Student: How does a binder grip a site made mostly of loops, where greasy side chains and exposed backbone lie among positive charges? The target is a macro domain-containing protein from the Terrabacteria group.

Target sequence: MITWCNGDLLDANVSTLVNAVNTVGVMGKGIAAAFRAEFPDMFSDYSEACKRGDLKLGAMHVWEPPVTSTARRVVSFPTKAHWRSPSQIEYIESGMVDLVKVIVDLRINSIALPALGCGNGGLLWQDVRPVIESGLSRLTEVDCRVYVPESKNFG

Starting minibinder, 87 residues: NKEKEEKEEKEEENIKMAKIIVSYGEKLPGQLEGLSAKEAAKVVLKSLKEEGVDISEMIYYLGEENEEELLKFIEDFVEEFFEQYGQ

Tutor: It has to cover the nonpolar surface while satisfying nearby polar groups, here mainly through its first and fourth helices. All structures and outcomes we discuss are model predictions, untested by experiment.

Student: The first trial is A18Q. In the binder's first helix, Ala18 rests against target His82 and Trp83.

Tutor: Predicted binding is far weaker, and no reliable complex emerges. There is probably too little room for glutamine beside those rings.

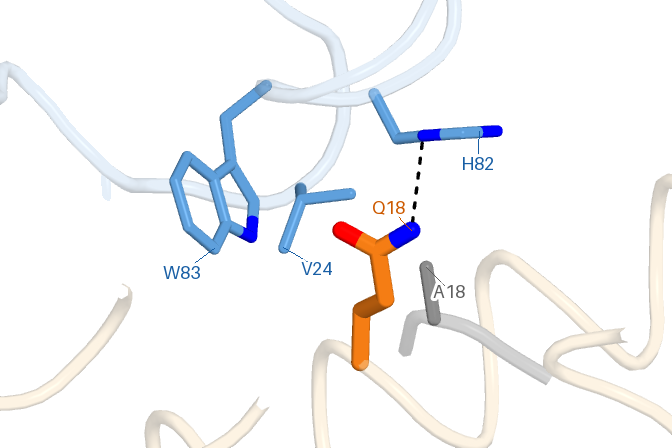
A18Q near target Val24, His82 and Trp83, with the old side chain gray, the new one orange and target residues blue. Throughout, dashed lines are the polar contacts of just the one model drawn; the description keeps to bonds found in a majority of the models.

Student: What about D76K? Asp76, in the fourth helix, forms a salt bridge with target Arg84.

Tutor: Predicted affinity decreases. Lysine only grazes Arg84, and the binder shifts, gaining contacts through its Glu11 but losing its other salt bridges to target Lys51 and Arg84. The arginine seems to prefer an acidic partner.

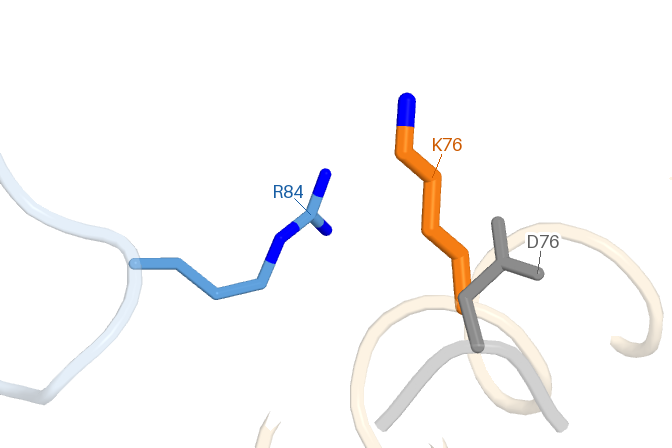
D76K beside target Arg84.

Student: Next, A18K with E80R. Ala18 meets the target's two rings, while Glu80, in the fourth helix, lies against target Val26, Gly28 and Lys29.

Tutor: The pair is much less likely to bind, by the model, which finds no convincing placement. Crowding or charge repulsion could be responsible, but this trial cannot separate the mutations.

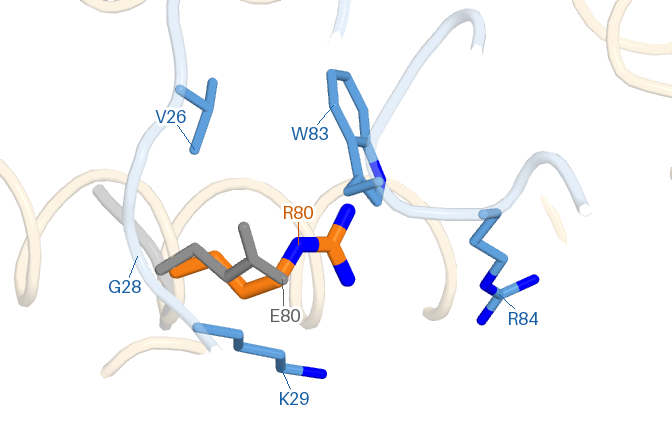
E80R with target Val26, Gly28, Lys29, Trp83 and Arg84.

Student: And Q84M? Binder Gln84, further along that helix, touches target Arg36 and Phe43 and makes hydrogen bonds involving Met27 and Arg36.

Tutor: It is disfavored by the calculation. The binder moves, and methionine settles against target Val26, Gly28, Lys29 and Trp83. Losing the hydrogen bonds may loosen this end of the helix.

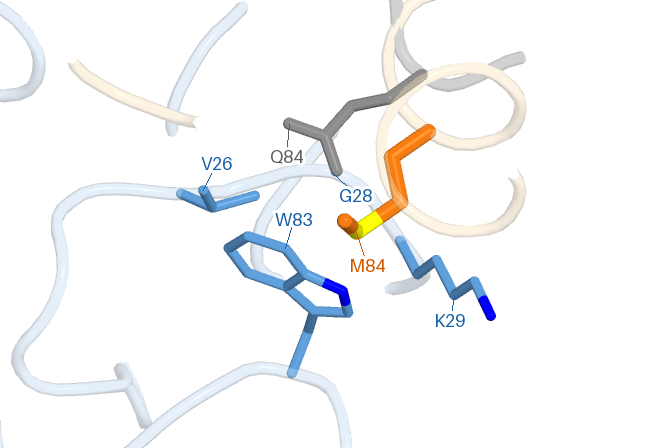
Q84M with target Val26, Gly28, Lys29 and Trp83.

Student: How do V22L and E26V fare together? In the first helix, Val22 contacts target Val24 and Trp83, and Glu26 pairs with target Lys51.

Tutor: They are predicted to be severely damaging, leaving the binding arrangement uncertain. Leucine may overfill a snug space, and valine cannot form the salt bridge; either could matter.

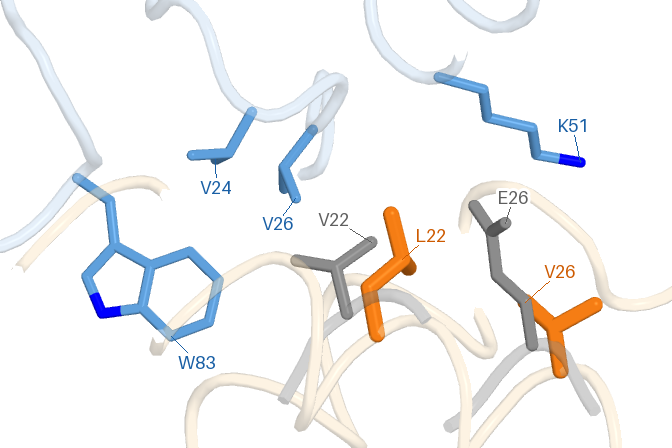
V22L and E26V near target Val24, Val26, Lys51 and Trp83.

Student: What does A18K do alone, replacing the methyl group beside target His82 and Trp83?

Tutor: Predicted affinity drops sharply, again without a dependable complex, so this mutation could account for the earlier pair's result. Glutamine and lysine together suggest that long, polar side chains do not fit here.

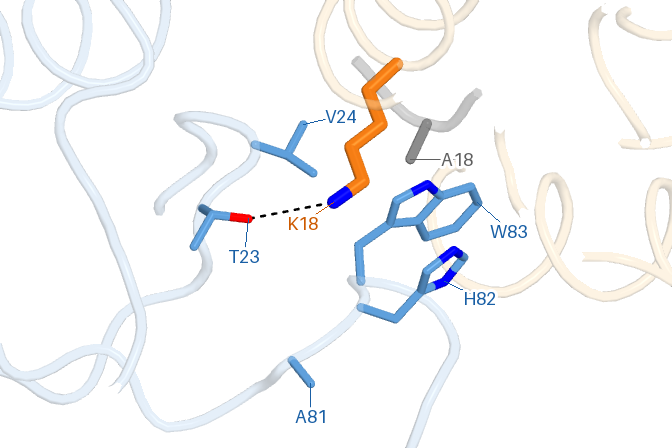
A18K amid target Thr23, Val24, Ala81, His82 and Trp83.

Student: Now F77D. Phe77, in the fourth helix, covers target Val26 and Trp83.

Tutor: The calculation strongly disfavors it and cannot place the binder with confidence. Aspartate presumably removes a broad nonpolar contact and puts charge where water has poor access.

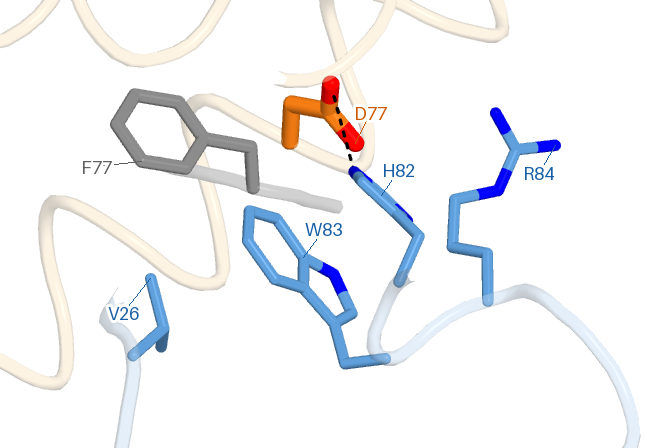
F77D near target Val26, His82, Trp83 and Arg84.

Student: Then K72G with F77Y? Binder Lys72 only brushes target Arg84, and Phe77 lies on the same valine and tryptophan.

Tutor: Predicted binding is stronger, and this becomes the working design. Gly72 hydrogen-bonds to Arg84 through the backbone, while Tyr77 retains the ring's contacts. Removing a positive charge near the arginine may help, but neither mutation can be credited alone.

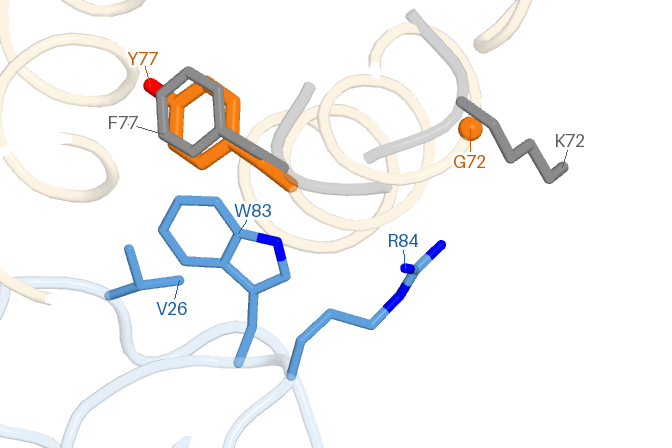
K72G and F77Y with target Val26, Trp83 and Arg84.

Student: On that background, what about E80R alone, where glutamate meets target Val26, Gly28 and Lys29?

Tutor: Predicted affinity falls. Arginine keeps those contacts and reaches target Trp83, but brings positive charge close to Lys29, and binder Gln84 loses its backbone hydrogen bond with target Arg36. Repulsion plausibly outweighs the added packing.

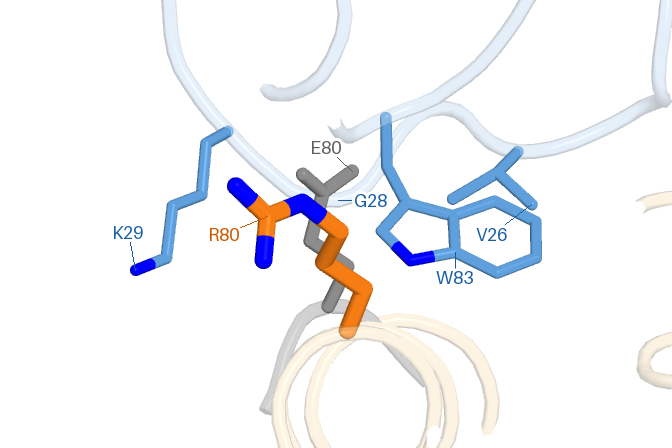
E80R against target Val26, Gly28, Lys29 and Trp83.

Student: Next come I15V and E26Q. Ile15, in the first helix, leans on target Ala81, and Glu26 bridges to target Lys51.

Tutor: This variant is less likely to bind, by the model. Valine only skims target Thr23, Val24 and Ala81, and glutamine hardly reaches Ser47 and Lys51. Both looser packing and the missing salt bridge could contribute.

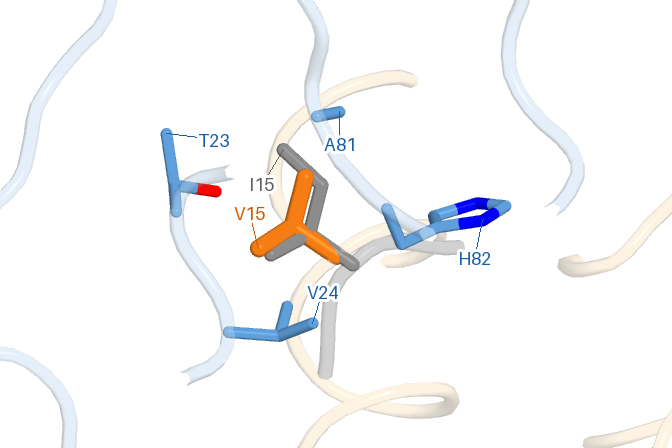
I15V near target Thr23, Val24, Ala81 and His82.

Student: And E26Q with E80Y, replacing the glutamates by target Lys51 and by the Val26 to Lys29 loop?

Tutor: Predicted binding is much weaker. Gln26 again makes only faint contact, whereas Tyr80 packs against that loop and target Trp83. Removing two acids from a positively charged site may be the cost, though their shares are unknown.

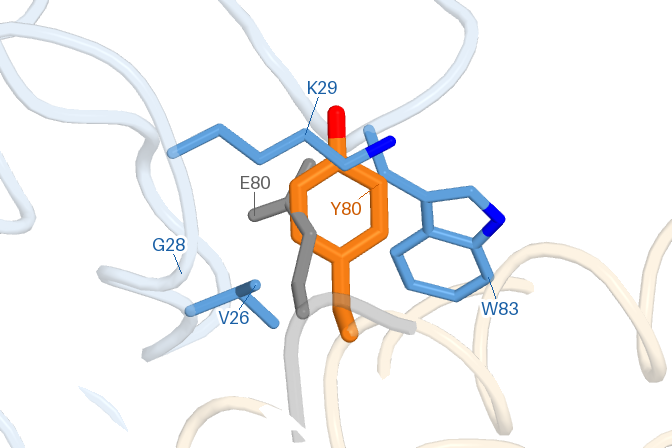
E80Y against target Val26, Gly28, Lys29 and Trp83.

Student: What of G72P with E79D? In the fourth helix, Gly72 has its backbone bond to target Arg84, and Glu79 just grazes target Lys29.

Tutor: The combination is predicted to be highly damaging, with no trustworthy complex. Proline lacks an amide hydrogen and can distort a helix, making it the likelier cause, but aspartate is not ruled out.

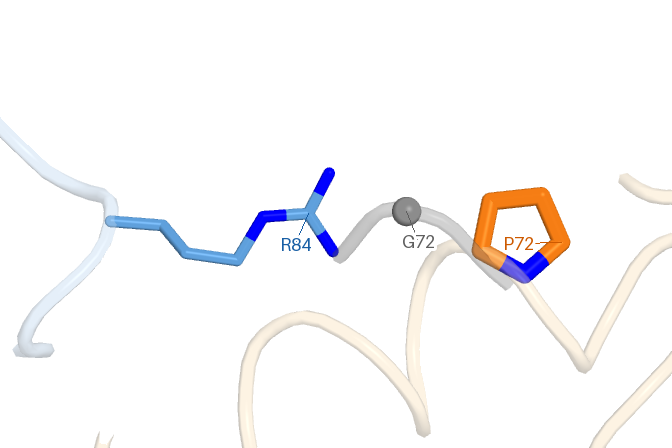
G72P beside target Arg84.

Student: How about I15L with E26Q, again at the contacts with target Ala81 and Lys51?

Tutor: It is predicted to be tolerated, with essentially no change, so the working design stays. Leucine keeps the packing on Ala81, while glutamine scarcely touches Lys51. Since the valine variant also carries E26Q, its decline points to position 15, which apparently needs the larger side chain.

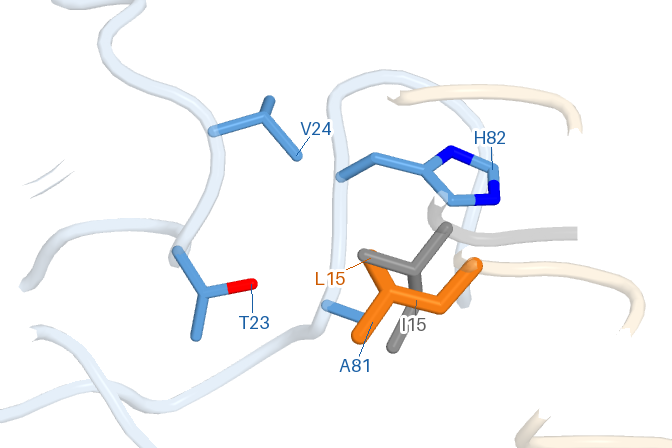
I15L near target Thr23, Val24, Ala81 and His82.

Student: Now E80D with Q84E. Glu80 sits on the loop by target Lys29; Gln84 contacts target Val26, Met27, Arg36 and Phe43, hydrogen-bonding with Met27 and Arg36.

Tutor: Predicted affinity decreases greatly. Asp80 forms a salt bridge with Lys29, and Glu84 forms one with Arg36, but their packing on Val26, Met27 and Phe43 disappears. Exposed charge pairs probably cannot repay that loss.

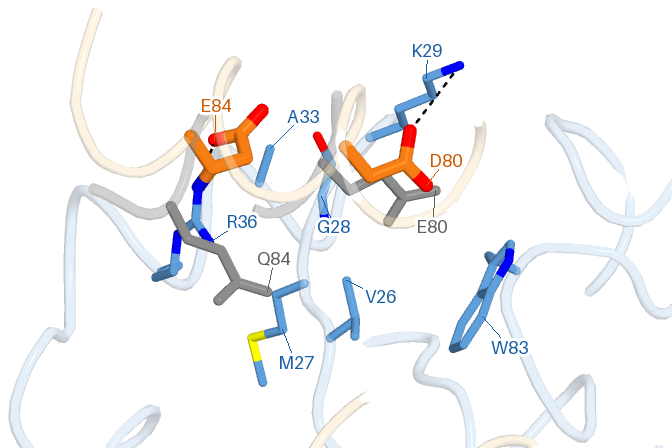
E80D and Q84E with target Val26, Met27, Gly28, Lys29, Ala33, Arg36 and Trp83.

Student: What does Q84M do in the working design, where glutamine has those same contacts and hydrogen bonds?

Tutor: Here it is predicted to be advantageous, and it is carried forward. Methionine gives up the hydrogen bonds but stays on target Val26, Met27, Arg36 and Phe43, and binder Tyr85 now meets Phe43 too. A flexible, nonpolar chain seems to suit this patch when it can stay there. In the starting design it lands elsewhere, so K72G and F77Y may steady the arrangement, although the contacts do not show how.

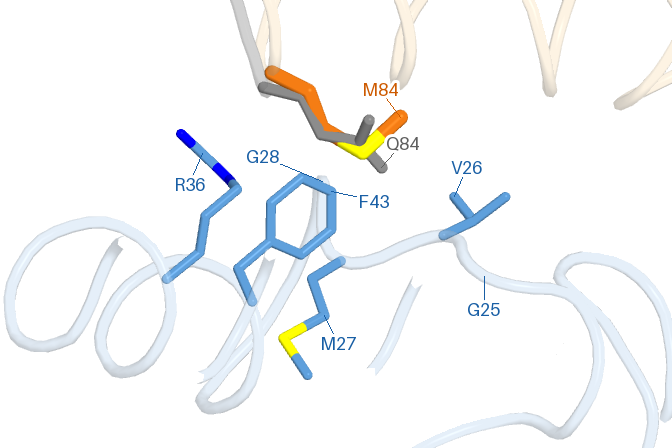
Q84M with target Gly25, Val26, Met27, Gly28, Arg36 and Phe43.

Student: And Y77H with E83L? Tyr77 covers target Val26 and Trp83, and binder Glu83, in the same helix, touches target Gly28.

Tutor: The model makes this pair far less likely to bind and offers no credible complex. A smaller, more polar ring may cover the patch poorly, consistent with F77D, but leucine's part is unresolved.

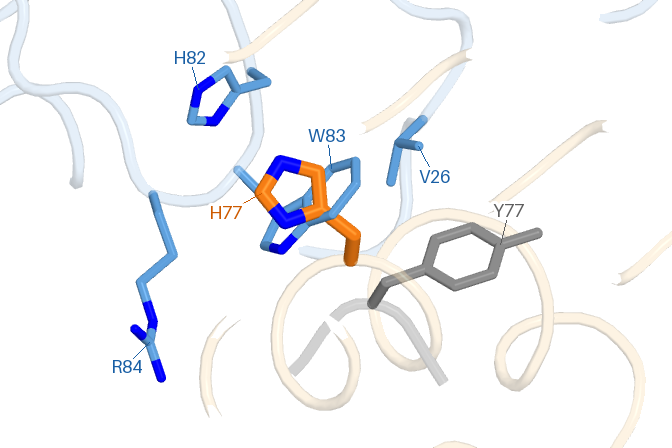
Y77H near target Val26, His82, Trp83 and Arg84.

Student: Which design comes out best overall?

Tutor: The one carrying K72G, F77Y and Q84M, with a confidently modelled interface and much stronger predicted binding than the start.

Its sequence: NKEKEEKEEKEEENIKMAKIIVSYGEKLPGQLEGLSAKEAAKVVLKSLKEEGVDISEMIYYLGEENEEELLGFIEDYVEEFFEMYGQ

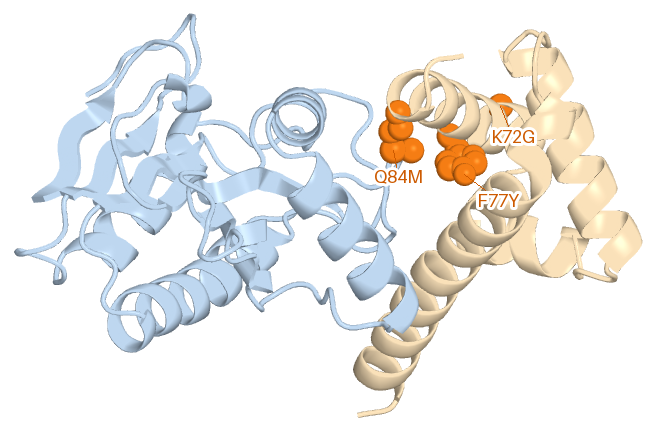
The final complex, with the target pale blue, the binder pale orange and side chains that differ from the start as orange spheres.

Student: So what does this target want from a binder?

Tutor: The predictions favor a close, nonpolar fit around target Trp83: small Ala18 and a large aromatic ring at binder position 77, alongside Ile21, Val22 and Phe73. They favor isoleucine or leucine at 15 against target Ala81, and methionine at 84 against target Met27 and Phe43, the latter only with Gly72 and Tyr77 present.

Around this core, they favor Asp76 facing target Arg84, and Glu80, which in the final model hydrogen-bonds to the backbone of target Gly28 and Lys29. The salt bridge from Glu26 looks more negotiable. They argue against long side chains at 18, positive charge at 76 or 80, aspartate at 77, probably proline at 72, and trading close packing for extra salt bridges.